# Mutations in a nanobody against a STAS domain-containing protein

Target, a STAS domain-containing protein from Planctomycetota: MSVKVEKYGNVAVLTPKEDLAGDIADVFTDKAKQVNAEGRFEVVIDCSEIDAFDSLGLEALLDLQARCEEDFGAVKLCGLSPTCAKILEITRLARRFETYADLEGAVRSFA

Starting nanobody, numbered sequentially along its chain: EVQLVESGGGVVQPGGSLRLSCVASRIDFRRSFFAWYRQTPGNQRDWLATIVSKDITSYADSVKGRFTVSRDNAKNTVYLQMNSLRPEDTALYYCRDLLGDYWGQGTLVTVSS

Predicted complex (target, then binder):
């Protein structure tokens, strides 16, 4: 409900339906761990339906990235709103993530 | 109302150390992310360091290796540990709540022999 999970081959797509903040960060982390437990470490976060991250949300994203990289995967972002992109810029995290305009581009980047 | 109060500034000799504190009130401190800036007269504020969480930090090249940002969520406080201080570090130092875009009033650091 608050975080949708889709699978395209070996790629998992997590789509937060509410801003990645507060309690939603915990729901996101739970879903991300389930995806990793299934052996999926190539993950796209579709940010097209959210307008903010807080510190908990950013920490959840970076923790997932670290876990994926330990298993030779990556976390990629797509659909960043101007507000979400600004948050990544002002927190100096923009260059930590590959970003794409839409989901299709992000998923294909793993192929 | 949100309030950020910097302290710990002062006069120190080159090569010395100082620790600045920024106490935040009336914000959800654990959910916010903070940065330190400095400003010399007639210039824009320069970004120095950002802290998102205990382990997620970034630094400007000019201070990397000399300055360390940290946070204590129990005390609603952000710190800037400044080592190996140089005369060019003389400035007014500000903390900033990046999520809410609030600034403190600043604390003055003077590095001179």
């Amino acid at each position: 409900m608050s975080v949708k999970v889709e699978k395209y081959g070996n790629v998992a797509v997590l789509t937060p339906k509410e801003d990645l903040a507060g309690d939603i960060a915990d729901v996101f982390t739970d879903k991300a761990k389930q995806v990793n437990a299934e052996g999926r470490f190539e993950v796209v976060i579709d940010c097209s339906e959210i307008d903010a991250f807080d510190s908990l949300g950013l920490e959840a994203l970076l923790d997932l990235q670290a876990r994926c990289e330990e298993d030779f995967g990556a976390v990629k972002l797509c659909g960043l709103s101007p507000t979400c992109a600004k948050i990544l810029e002002i927190t100096r995290l923009a260059r930590r993530f590959e970003t794409y305009a839409d989901l299709e581009g992000a998923v294909r980047s793993f192929a | 109302e949100v309030q950020l109060v910097e302290s710990g500034g002062g006069v120190v000799q080159p090569g010395g150390s100082l620790r600045l504190s920024c106490v935040a009130s009336r914000i959800d401190f654990r959910r916010s992310f903070f940065a330190w800036y400095r400003q010399t007269p007639g210039n824009q504020r320069d970004w120095l360091a950002t802290i998102v969480s205990k382990d997620i930090t970034s630094y400007a090249d000019s201070v990397k290796g000399r300055f360390t940002v940290s946070r204590d969520n129990a005390k609603n406080t952000v710190y800037l540990q400044m080592n190996s201080l140089r005369p060019e570090d003389t400035a007014l130092y500000y903390c900033r709540d990046l999520l809410g875009d609030y600034w403190g009033q600043g604390t003055l650091v003077t590095v001179s022999s």

All structures and outcomes were computed rather than measured experimentally.

## 1. Position 31

The first design changed the binder's R to S at position 31, in CDR1. R31 had contacted target D54 and L56, with a salt bridge to D54 and a backbone hydrogen bond to S55. The prediction was a regression from the running best, the starting nanobody. No reliable binding mode emerged, probably because serine lacks arginine's charge and reach.

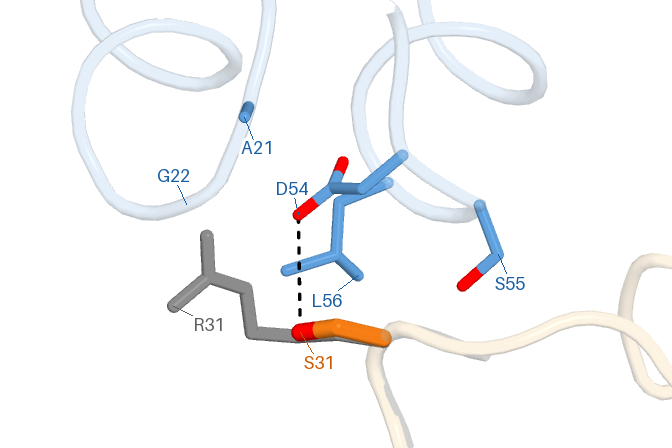
R to S at position 31, with the old side chain gray, the new one orange and target residues, including D54, S55 and L56, blue. Throughout, dashed lines are the polar contacts of just the one model drawn; the text counts only contacts that most of the models share.

## 2. Position 98

The mutation L to F at position 98 replaced a CDR3 leucine resting on target I90 and T91. This form was predicted to perform far worse than the running best. It could not be placed with confidence, suggesting that the rigid ring fitted this patch poorly.

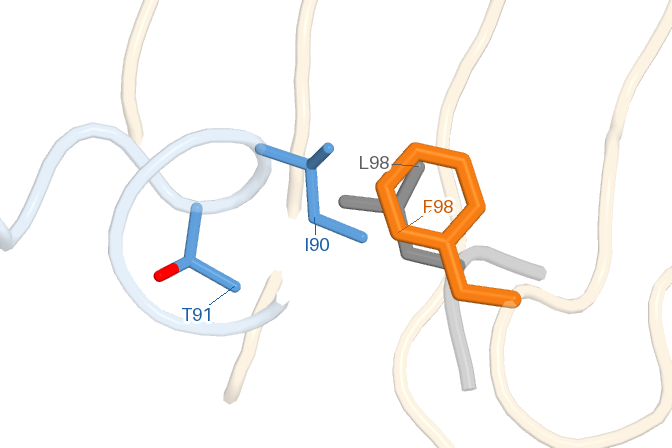
L to F at position 98, beside target I90 and T91.

## 3. Positions 31 and 56

This design combined R to K at position 31 with I to L at position 56, in CDR2. R31 had engaged target D54, S55 and L56, while I56 lay against target E59 and L62. Modelled engagement was greatly reduced relative to the running best. The complex was uncertain, and the two mutations' effects could not be separated.

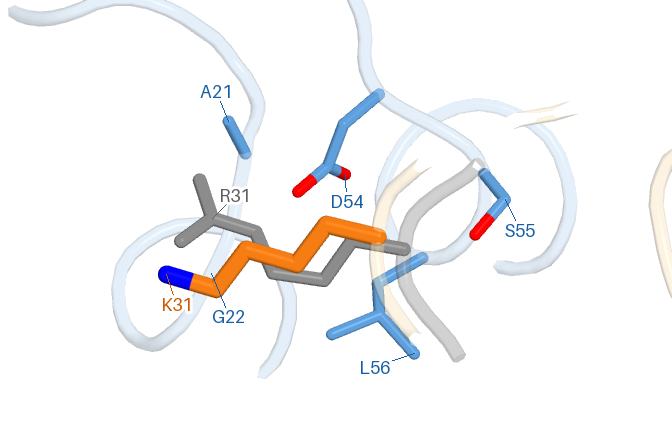
R to K at position 31, near target D54, S55 and L56.

## 4. Position 33

The mutation F to D at position 33 removed a CDR1 ring that touched target D54, S55, L58, I87 and T91. The model suggested that this severely hindered recognition. No dependable placement was found, plausibly because a carboxylate is costly to bury beside nonpolar residues and the acidic D54.

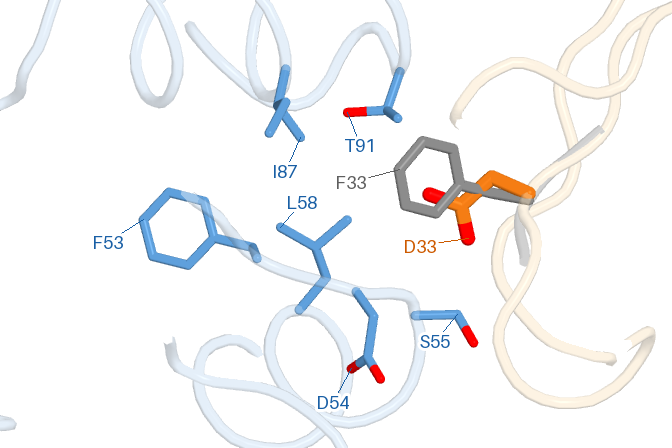
F to D at position 33, among target D54, L58, I87 and T91.

## 5. Position 56

Still on the starting sequence, I to Y at position 56 altered the residue lying against target E59 and L62. Here the mutation raised predicted binding greatly, and the design became the running best. Tyrosine kept both contacts and reached target D63, hydrogen bonding to its side chain and to the backbones of L62 and D63. These additions apparently outweighed the loss of binder V52's contact with target T91 and a new approach of like charges, binder D55 and target E59.

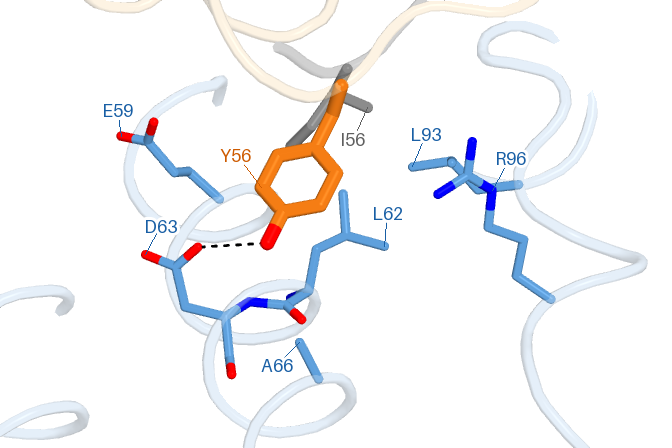
I to Y at position 56, beside target E59, L62 and D63.

## 6. Position 56

The mutation Y to F at position 56 removed the hydroxyl that bonded to target L62 and D63. The computed result was a step back from the running best. The ring retained its packing on E59, L62 and D63 but made no hydrogen bonds, implying that those bonds contributed to tyrosine's advantage.

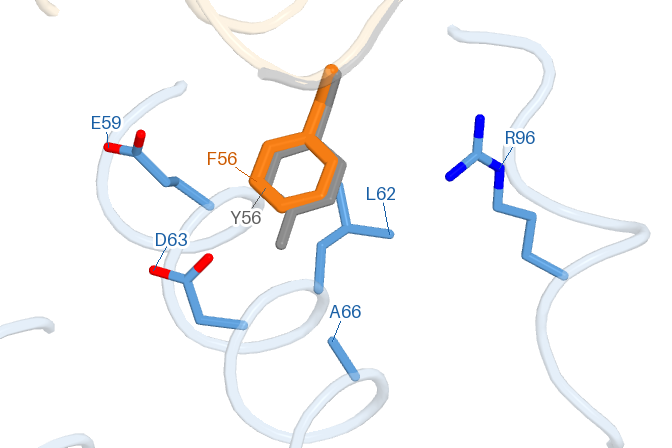
Y to F at position 56, beside target E59, L62 and D63.

## 7. Position 32

The mutation S to A at position 32 changed a CDR1 residue that only grazed target S55. This form was predicted to perform on a par with the running best and was not kept. Alanine remained equally peripheral, and new contacts from binder V52 to target T91 and binder L99 to target I87 brought no evident benefit.

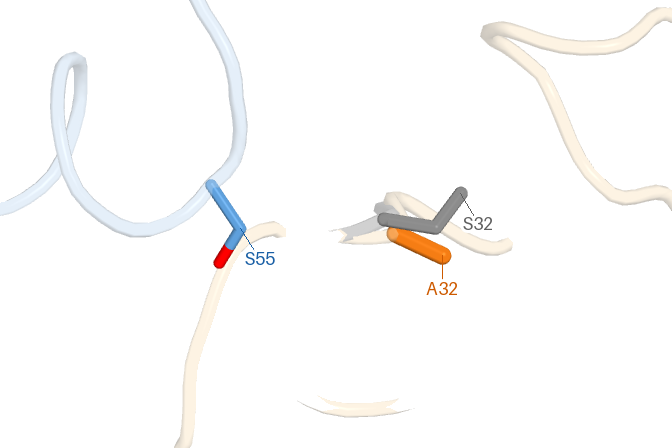
S to A at position 32, near target S55.

## 8. Position 31

This design made R to K at position 31 alone, replacing the arginine that paired with target D54 and touched S55 and L56. Predicted engagement was reduced relative to the running best. Lysine still touched D54 and kept the backbone bond to S55, but lost the salt bridge and the L56 contact. Positive charge therefore seemed insufficient without arginine's longer, flat-ended side chain.

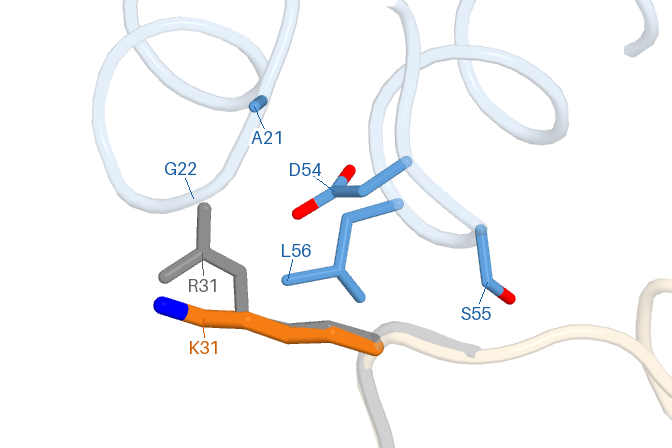
R to K at position 31, near target D54, S55 and L56.

## 9. Position 56

The mutation Y to D at position 56 replaced the ring spanning target E59, L62 and D63. The model indicated that this strongly hindered recognition. It gave no trustworthy complex, and the short, acidic aspartate was probably repelled by E59 and D63.

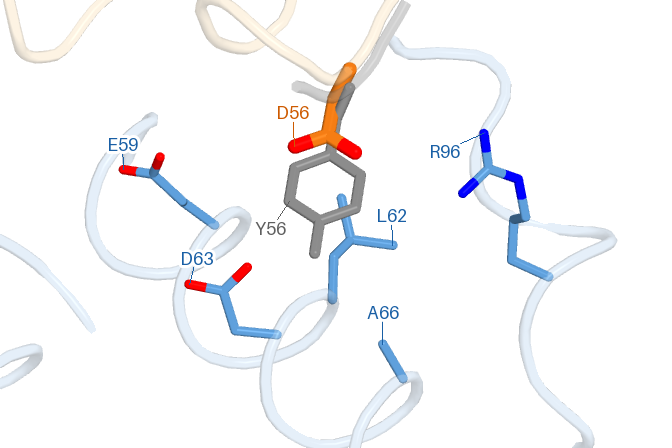
Y to D at position 56, facing target E59, L62 and D63.

## 10. Position 98

With binder Y56 now present, L to F at position 98 again replaced the leucine on target I90 and T91. Here the mutation lowered predicted binding. Phenylalanine touched the same residues, while binder T50 gained a hydrogen bond to the target T91 backbone and binder V52 gained packing on target S55. These contacts did not explain the decline.

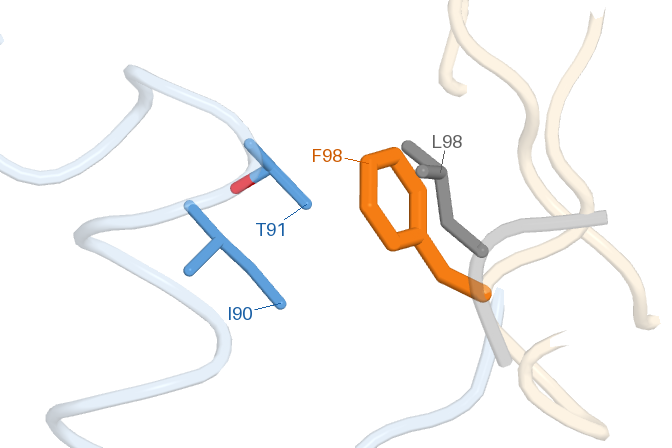
L to F at position 98, beside target I90 and T91.

## 11. Positions 32 and 58

This design paired S to A at position 32 with S to W at position 58, in CDR2. S32 had lightly touched target S55, and S58 had only brushed target T91, R92 and R96. The prediction was a large improvement on the running best, and both mutations were carried forward. Tryptophan lay against T91, R92 and L93 and hydrogen bonded to the T91 backbone. Binder V52 and L99 also gained packing on target S55 and D54, respectively. Because A32 stayed peripheral and had been neutral alone in design 7, the gain probably came from the broad indole covering an underused surface.

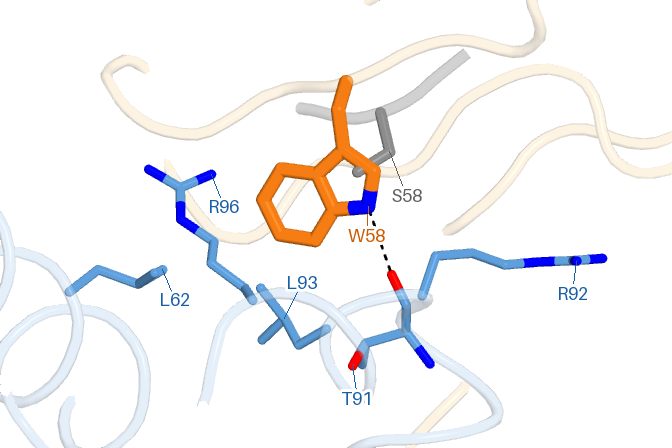
S to W at position 58, beside target T91, R92 and L93.

## 12. Positions 52 and 56

Two CDR2 mutations were combined, V to I at position 52 and Y to L at position 56. V52 had contacted target S55 and L58, and Y56 target E59, L62 and D63. This form was predicted to perform far worse than the running best. I52 reached target T91 but lost the backbone hydrogen bond to S55, while the new leucine lost the D63 contact and tyrosine's hydrogen bonds. Binder L99 also left target D54. Either mutation could have contributed.

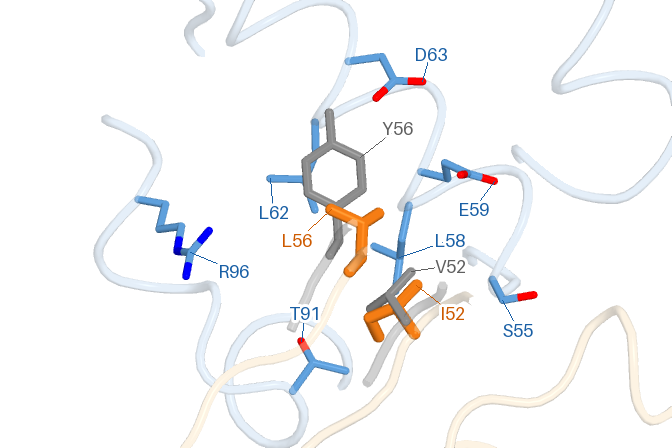
V to I at position 52 and Y to L at position 56, near target S55, L58, E59, L62 and D63.

## 13. Position 56

The mutation Y to I at position 56 restored the starting residue where tyrosine had bonded to target L62 and D63. Computed engagement fell sharply relative to the running best. The binder's placement became uncertain, suggesting that its W58 could not compensate for the missing tyrosine.

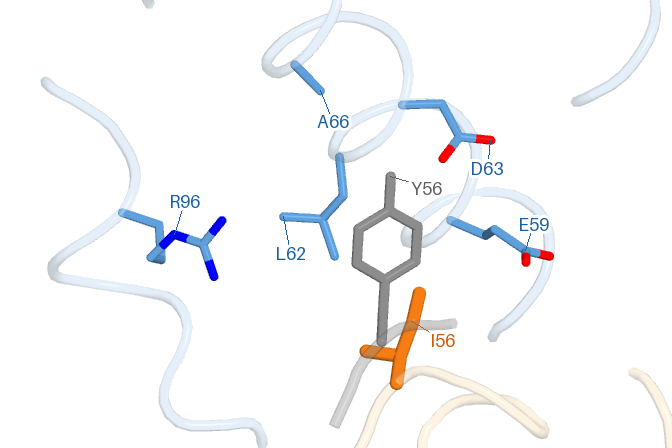
Y to I at position 56, beside target E59, L62 and D63.

## 14. Position 56

The mutation Y to M at position 56 substituted a flexible chain for the ring on target E59, L62 and D63. The model suggested greatly impaired recognition. No convincing arrangement emerged, perhaps because methionine offers neither a flat ring nor a hydroxyl.

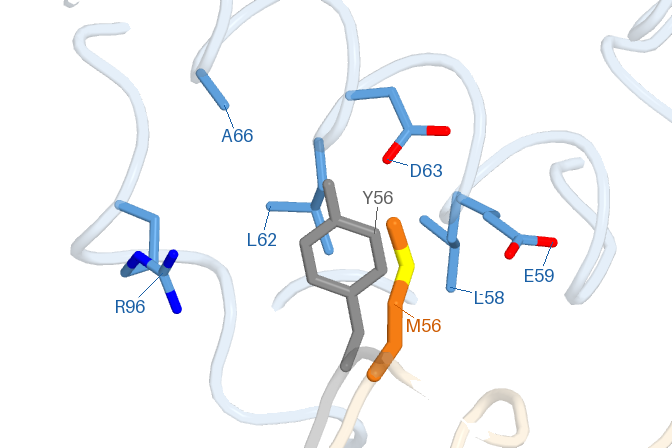
Y to M at position 56, beside target E59, L62 and D63.

## 15. Position 33

The mutation F to L at position 33 shrank the residue touching target D54, S55, L58, I87 and T91. Here predicted binding rose, and the design became the running best. Leucine contacted only S55 and L58, while binder R31 gained target G22 and binder V52 gained target E59. The smaller side chain may have let its neighbours settle closer, although its own contacts did not explain the gain.

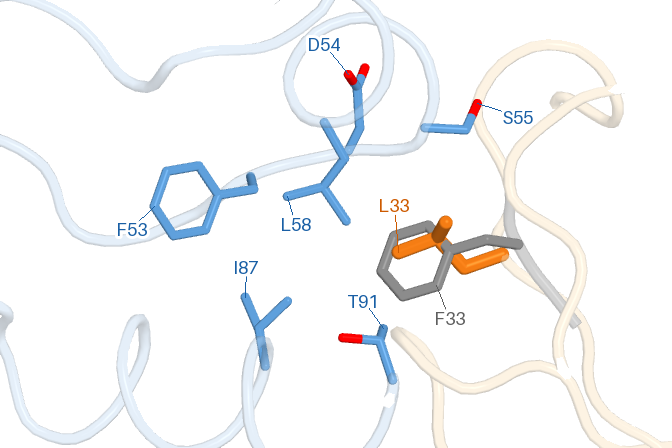
F to L at position 33, among target S55, L58, I87 and T91.

## 16. Position 33

The mutation L to Y at position 33 replaced the leucine on target S55 and L58. The prediction was essentially no change from the running best, so leucine stayed. Tyrosine recovered phenylalanine's contacts and hydrogen bonded to the target F53 backbone, and binder D101 formed a salt bridge with target K86. Losses may have offset these gains, as binder R31 left target G22 and L56, and binder V52 left target E59.

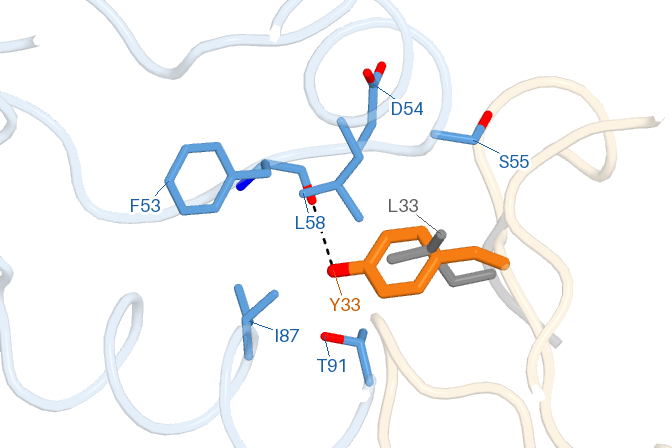
L to Y at position 33, among target F53, S55, L58 and I87.

## The final design and the target's preferences

Design 15 was the best overall, carrying A32, L33, Y56 and W58. Its interface was modelled confidently, and it was predicted to bind far better than the starting nanobody.

Final sequence: EVQLVESGGGVVQPGGSLRLSCVASRIDFRRALFAWYRQTPGNQRDWLATIVSKDYTWYADSVKGRFTVSRDNAKNTVYLQMNSLRPEDTALYYCRDLLGDYWGQGTLVTVSS

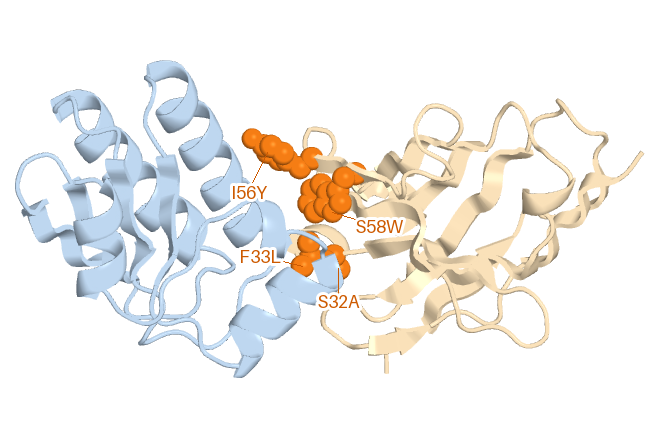
The final complex, with the target pale blue, the binder pale orange and side chains that differ from the start as orange spheres.

The predictions favored two hydrogen-bonding aromatics in CDR2: tyrosine at position 56, along the target helix bearing E59, L62 and D63, and tryptophan at position 58, over target T91, R92 and L93. In CDR1 they favored arginine at position 31, paired with target D54, and an uncharged, largely hydrophobic residue at position 33, preferably leucine or tyrosine. Position 32 accepted serine or alanine, and leucine at position 98 suited target I90 and T91.

The predictions disfavored aspartate at positions 33 and 56, both near acidic target residues, as well as serine or lysine at position 31 and phenylalanine at position 98. At position 56, they favored keeping both the ring and its hydroxyl over every nonpolar replacement tried.